# Nanobody design against a RelE/ParE family toxin

The target is a type II toxin-antitoxin system RelE/ParE family toxin from Bacillota.

Target sequence: MRIHFSSTKIEKILTNERLINRNYNKEHAKRIKSRLTELQSARNLSEIPQTPPPRRHKLNGDYRDCWGIDYSRNFRIIIEPMGNFDISDLSTITEVKIVTLEDYH

Starting nanobody, numbered sequentially along its chain: QVQLVESGGGLVQPGGSLRLSCAASGFILSDYNMNWYRQVPGQGLEWVTSIRVSGTTYYADSVKGRFTVSRDNPKSTVSLQMNSLKPEDTGVYYCMARDFLNAGYKHWGQGTQVTVSS

Folding the sequences together gives this model.
Amino acid sequence: MRIHFSSTKIEKILTNERLINRNYNKEHAKRIKSRLTELQSARNLSEIPQTPPPRRHKLNGDYRDCWGIDYSRNFRIIIEPMGNFDISDLSTITEVKIVTLEDYH
Amino acid sequence: QVQLVESGGGLVQPGGSLRLSCAASGFILSDYNMNWYRQVPGQGLEWVTSIRVSGTTYYADSVKGRFTVSRDNPKSTVSLQMNSLKPEDTGVYYCMARDFLNAGYKHWGQGTQVTVSS
């Protein structure tokens, strides 16, 4: 998929393996890099598995119309679909924006 | 240092209107998705509305069509226009921003009281 970023700061960190390694522990950095590669390689959002890993899941509340992509048990990447898409058909989502990474419970 | 300060709460009759404001400092507002939550007496914290960096807005079903969220990035403010207020809208309203690199960290304001009573 085409990957966008919510800010130039997040883009700088997540597009540079060295900066990923500086900002995250060794295990998280490895998994974050794997998830980013999987997102980039997928043709559309339906190709990202709902099973762990990456356990793609739709979010609610202040993350309405966003998805979580786990990189550890309590940690996920938050993505928002971009471009022209049908929210009810994940195969139409071919561009995503990385909103943030979070520790969640 | 991120700081959020809510204002504009008060006492209003059912069917009335209030406009809440959230003044933001210590960050560039245009880079953040912004949120309103409320604490209703006897209930948990409830998501009310969000406004994304793109300007896209989302509303809880309970407030959709009555509430309007907006942002003024040059003035570093987010506003919540509340119309057709009901007693069940009574609560403490908070604005919230999530931390940029760890969105598990939430920046909250102090809250503003809204009371809707007949």

All structures and outcomes here are computed predictions, not laboratory measurements.

## Step 1: S54D

Binder S54, in CDR2, has no stable contact with the target and becomes aspartate. Predicted affinity increases, and this variant becomes the incumbent, the design on which further replacements are made. D54 forms a salt bridge with target K97, and that charge pairing probably drives the gain. Elsewhere, binder D31 pairs with target K9, while binder R52 and Y58 lose contact with target R64.

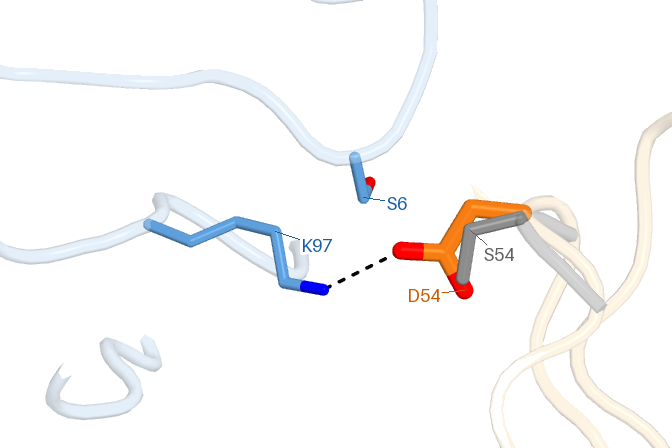
S54D beside target S6 and K97, with the old side chain in gray, the new one in orange and target residues in blue. Only one of the repeated predictions is pictured each time, with dashes for its possible hydrogen bonds; the text goes by what most predictions agree on, which may be fewer bonds.

## Step 2: Y59F and N102F

In CDR2, binder Y59 hydrogen-bonds through its backbone to target R64. In CDR3, N102 only grazes target T100, L101 and D103. Making both phenylalanine is predicted to weaken binding greatly, so the incumbent stays. The variant has no reliable modelled position on the target, leaving neither replacement individually to blame.

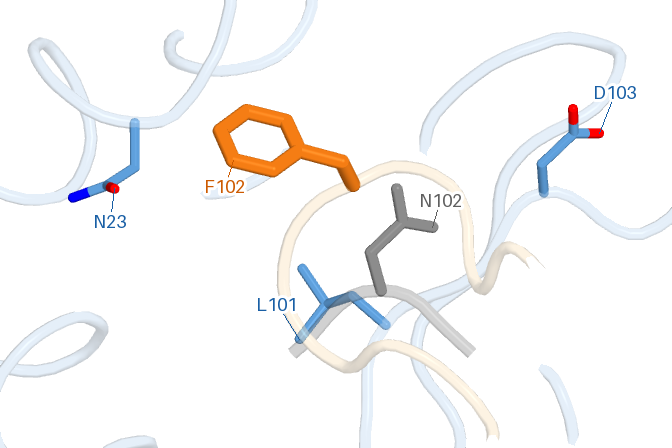
N102F with target N23, L101 and D103.

## Step 3: G104K

Lysine replaces binder G104, a CDR3 residue at the fringe of target E102 and D103. Predicted affinity is essentially unchanged, and glycine is kept. K104 lies against target D103 and forms a salt bridge with it, but the cost of desolvating and ordering a long side chain may cancel the benefit.

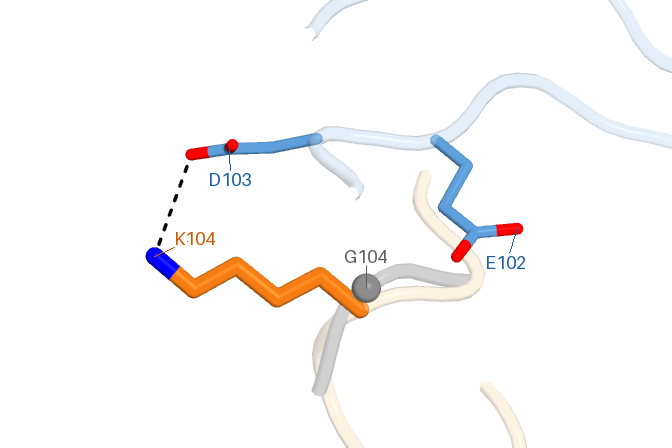
G104K next to target E102 and D103.

## Step 4: R98I and F100W

Both replacements fall in CDR3. Binder R98 forms salt bridges with target D62 and E102 and rests against Y63. Binder F100 covers target K9, I10 and I13, and its backbone hydrogen-bonds to T100. The pair is expected to hurt badly and is dropped. No dependable complex emerges. Removing a positive charge between acidic residues is a plausible cause, as is tryptophan's extra bulk.

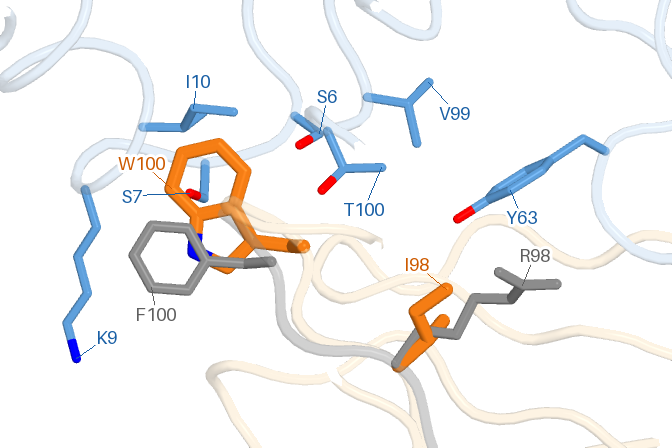
R98I and F100W overlaid on the earlier pose, near target K9, I10, Y63 and T100.

## Step 5: D54L

Binder D54, the CDR2 partner of target K97, becomes leucine. Predicted affinity decreases, so aspartate remains. The binding geometry is now uncertain, but leucine cannot form a salt bridge, which supports the idea that negative charge is what this position contributes.

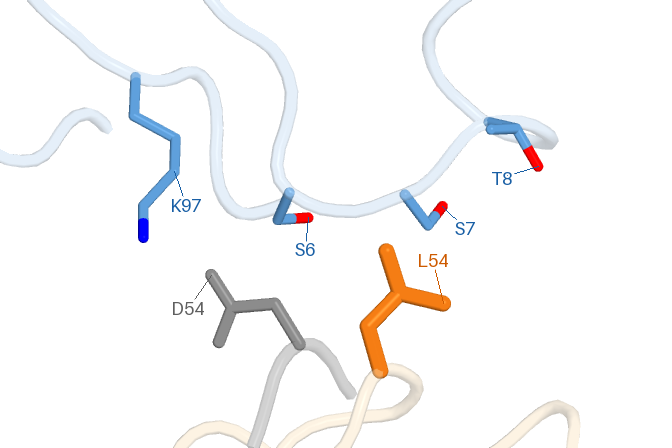
D54L with target S6, S7, T8 and K97.

## Step 6: Y58R and F100I

In the incumbent, CDR2 residue Y58 leans on target E80 and hydrogen-bonds to it, while binder F100 lies over the helical target residues K9, I10 and I13. Arginine and isoleucine here are predicted to strengthen binding greatly, and both are carried forward.

R58 forms salt bridges with target D65 and E80. I100 gives up the ring's helix contacts, keeps the backbone bond to target T100 and adds a backbone-to-backbone hydrogen bond with target L101. Binder R52 also regains its bond to the backbone of target R64. Better charge matching and closer backbone pairing may both contribute, though their shares cannot be separated.

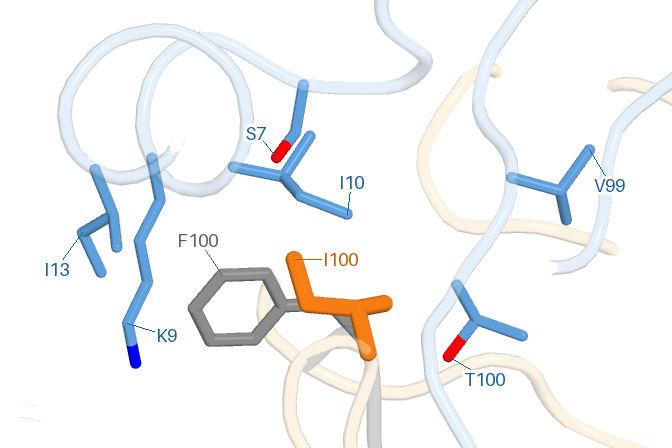
F100I among target K9, I10, I13, V99 and T100.

## Step 7: Y59K, R98P, D99P and N102V

The backbones of binder Y59 and D99 hydrogen-bond to target R64 and T100, respectively. Binder R98 engages target D62, Y63 and E102, and binder N102 skims target L101 through D103. With all four replaced, predicted affinity decreases sharply, and the incumbent stands. No trustworthy pose is found. Consecutive prolines may distort CDR3, in addition to removing the charge of R98.

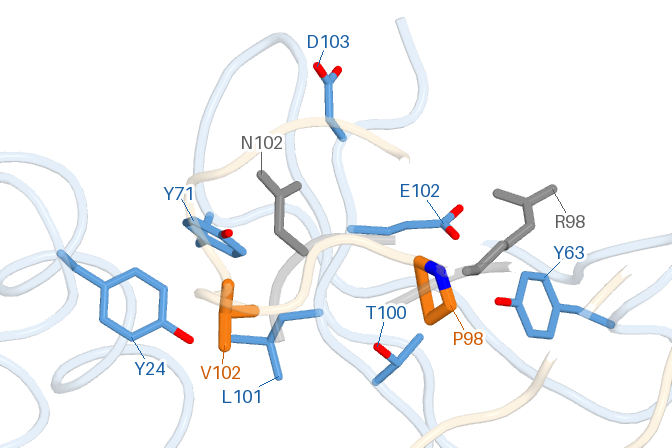
R98P and N102V near target Y63, T100, L101, E102 and D103.

## Step 8: T56N and A103P

Binder T56, in CDR2, makes only marginal contact with target K97. In CDR3, A103 sits against target T100 and E102 and shares a backbone hydrogen bond with target L101. This combination is expected to hurt considerably and is set aside.

N56 remains peripheral. P103 contacts target F75, L101, E102 and D103, but proline has no amide hydrogen to donate, and the backbone bond is gone. Binder N35 and Y37 also stop packing against target D62, as does binder W47 against target R64. These losses may outweigh the new contacts.

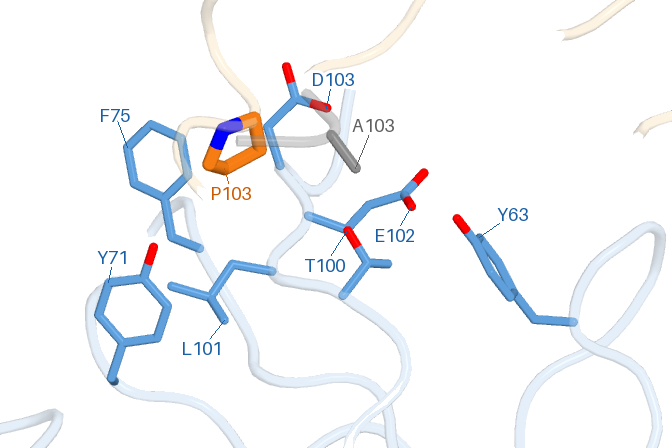
A103P with target F75, T100, L101, E102 and D103.

## Step 9: S50D, V53T, L101I and N102I

In CDR2, S50 brushes target D62 and V53 rests on target S6. Binder L101 nestles against target K9, I10 and I13, with a backbone hydrogen bond to Y24, while binder N102 has only glancing contacts. The replacements are predicted to weaken binding severely, and none is kept. Without a credible pose the cause is unclear, although repulsion between the new D50 and target D62 is one candidate.

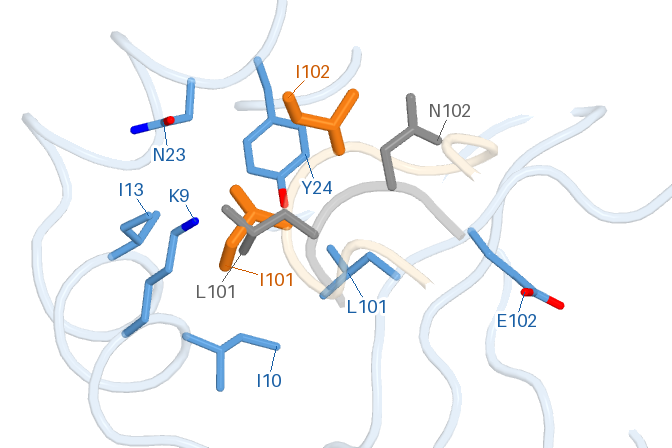
L101I and N102I near target K9, I10, I13, N23 and Y24.

## Step 10: G104L

Binder G104, still at the edge of target E102 and D103, becomes leucine. Predicted affinity decreases steeply, so glycine stays. L104 lies against target D103, but packing is lost between binder A103 and target T100, and between binder N35 and Y37 and target D62. Lysine was tolerated in an earlier incumbent, so size alone is an unlikely explanation. A nonpolar group beside an acid may shift this loop unfavorably.

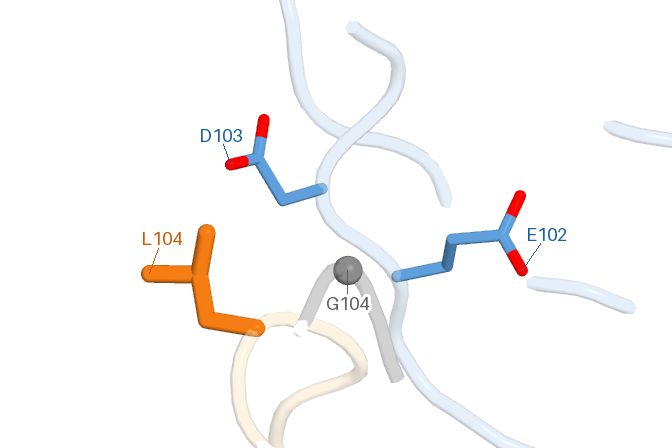
G104L beside target E102 and D103.

## Step 11: I100A, L101I, A103P and G104S

This step rewrites much of CDR3. Binder I100 and A103 pair with the backbone of target L101, the binder's own L101 covers target K9, I10 and I13, and G104 makes little contact. The set is expected to hurt greatly, and the incumbent is retained. The variant cannot be placed with confidence, perhaps because backbone pairing and helix packing are disturbed together.

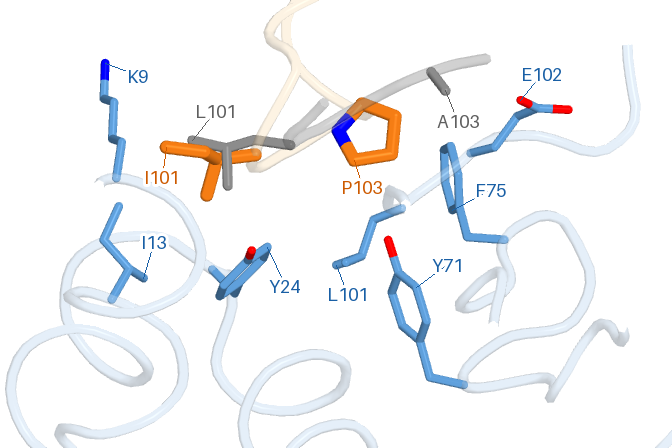
L101I and A103P with target K9, I13, Y24, F75 and L101.

## Step 12: R52E and I100S

Binder R52, in CDR2, forms a salt bridge with target E80 and hydrogen-bonds to the backbone of R64. Binder I100 makes backbone bonds to target T100 and L101. A large decrease in predicted affinity follows, and both replacements are discarded.

E52 reaches target K97 and V99 but puts a negative charge close to E80. S100 keeps only the bond to target T100, and binder R58 loses its salt bridge with target D65. Repulsion and poorer backbone pairing are both likely contributors.

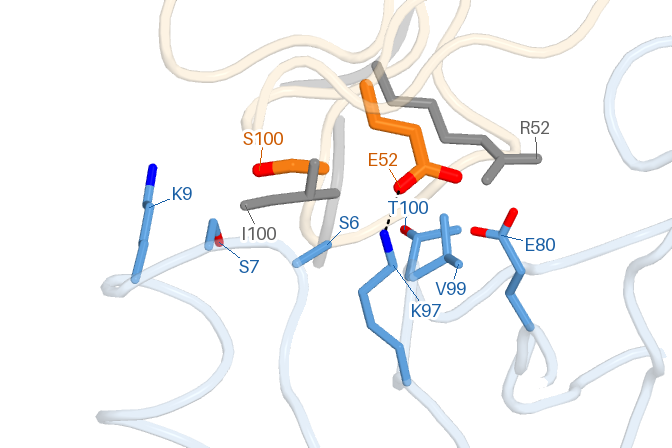
R52E and I100S near target E80, K97, V99 and T100.

## Step 13: I28T, N33I, R98K and A103P

In CDR1, I28 has no lasting target contact and N33 just reaches target V99 and T100. In CDR3, R98 engages target D62, Y63 and E102, while A103 contacts target T100, L101 and E102. Together the replacements are expected to help, and all four enter the incumbent.

T28 stays off the interface, and I33 settles against target T100. K98 hydrogen-bonds to target T100 and the backbone of L101, and lies along E102. P103 again contacts target F75 and L101 through D103. Binder K106 gains salt bridges with target E102 and D103, while binder N35 and Y37 release target D62. The grip seems to shift toward the target strand around E102. That may explain why proline is acceptable here despite step 8, though no single replacement can take the credit.

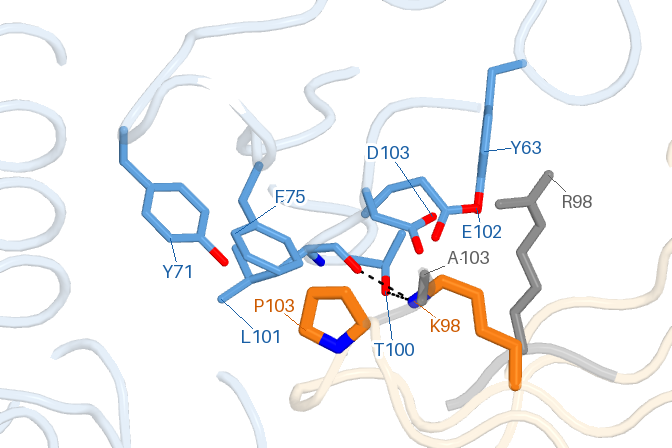
R98K and A103P among target Y63, F75, T100, L101, E102 and D103.

## Step 14: R52N, V53I, D54N and Y59W

All four positions lie in CDR2. Binder R52 and D54 pair with target E80 and K97, respectively, V53 touches target S6, and the Y59 backbone bonds to target R64. These changes are predicted to weaken binding drastically and are not adopted. No convincing complex is modelled, but neutralizing the charged partners of E80 and K97 is a reasonable suspect.

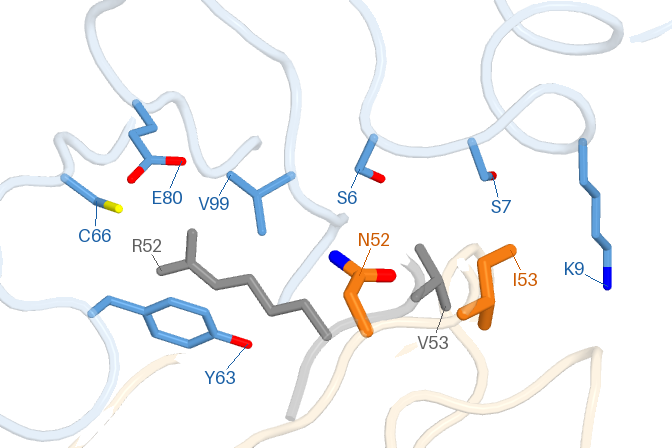
R52N and V53I with target S6, Y63, E80 and V99.

## Step 15: L101V

Binder L101 fits against target K9, I10, I13 and L14, and its backbone hydrogen-bonds to Y24. Shortening it to valine leaves predicted affinity about level, and leucine is retained. V101 loses target K9 and L14 but keeps I10, I13 and the Y24 bond, suggesting that these are the contacts that matter most here.

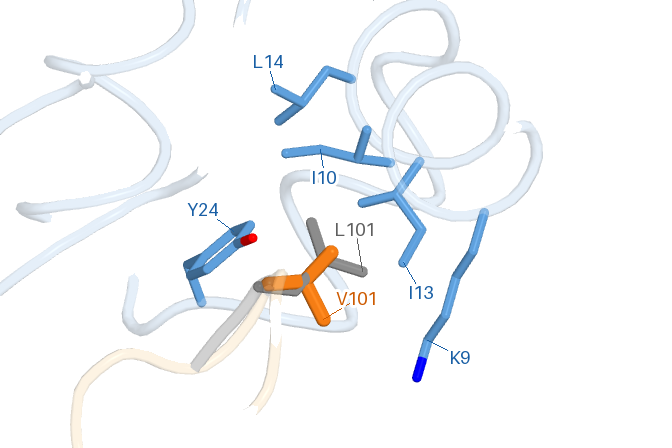
L101V against target K9, I10, I13, L14 and Y24.

## Step 16: G104L

Leucine again replaces binder G104, which in this incumbent has no persistent target contact. It is expected neither to help nor to hurt, so glycine remains. L104 now meets target F75 rather than D103. The nonpolar partner may explain why the penalty of step 10 disappears: a replacement's effect depends on its surroundings.

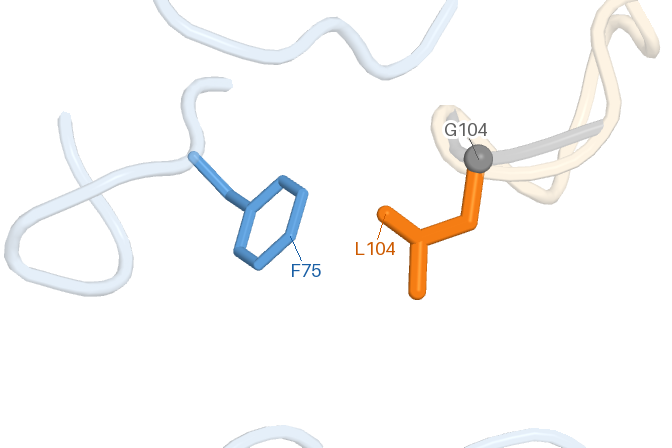
G104L beside target F75.

## Step 17: Y59T and K98R

Binder Y59 makes its backbone bond to target R64, and binder K98 hydrogen-bonds to target T100 and L101 while touching E102. With threonine and arginine, predicted affinity decreases greatly, and the incumbent holds.

R98 keeps those hydrogen bonds, adds another to target Y63 and forms a salt bridge with E102. However, T59 disengages, binder R58 loses its salt bridge with target D65, and binder K106 loses its bridge with target E102. Since R98 served in earlier incumbents, the loss of Y59 may matter more, although arginine could also be competing with K106.

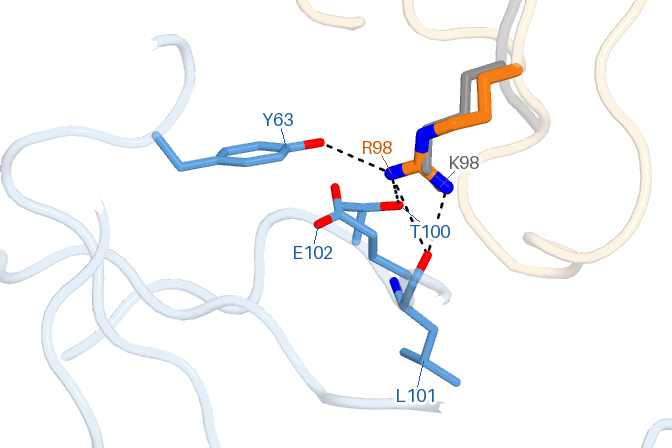
K98R with target Y63, T100, L101 and E102.

## The final design

The best design is the incumbent from step 13, carrying I28T, N33I, S54D, Y58R, R98K, F100I and A103P. Its predicted affinity is far above that of the starting nanobody, and its interface is modelled with confidence.

Final sequence: QVQLVESGGGLVQPGGSLRLSCAASGFTLSDYIMNWYRQVPGQGLEWVTSIRVDGTTRYADSVKGRFTVSRDNPKSTVSLQMNSLKPEDTGVYYCMAKDILNPGYKHWGQGTQVTVSS

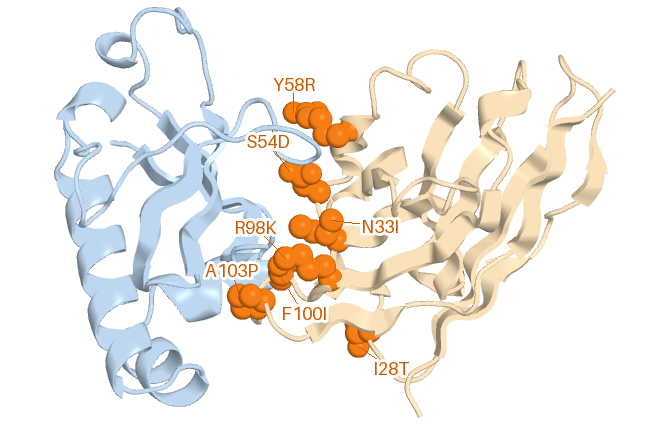
The whole final complex, with the target in pale blue, the binder in pale orange and side chains that differ from the start as orange spheres.

## What this target wants from a binder

The predictions favor matched charges. Arginines at binder positions 52 and 58 face target E80, with R58 also reaching target D65. Aspartates at binder 54, 31 and 61 meet target K97, K9 and R64, respectively, and binder K106 pairs with target E102 and D103. Of these, only D54 is supported by single replacements.

They also favor a CDR3 that follows the target strand from T100 to D103. The best combination has isoleucine at binder 100 for backbone pairing, lysine at 98 for hydrogen bonds and proline at 103 against target F75, with CDR1's I33 resting on target T100. Binder 101 suits leucine or valine against target I10 and I13.

The predictions argue against leucine at binder 54 and show no gain from enlarging G104. Variants that put acids near target D62 or E80, remove the positive charge at binder 52 or 98, or replace binder Y59 or N102 all fare much worse, though each carries other replacements too. Proline at binder 103 is favored only alongside its companions from step 13, so it is best carried over with them.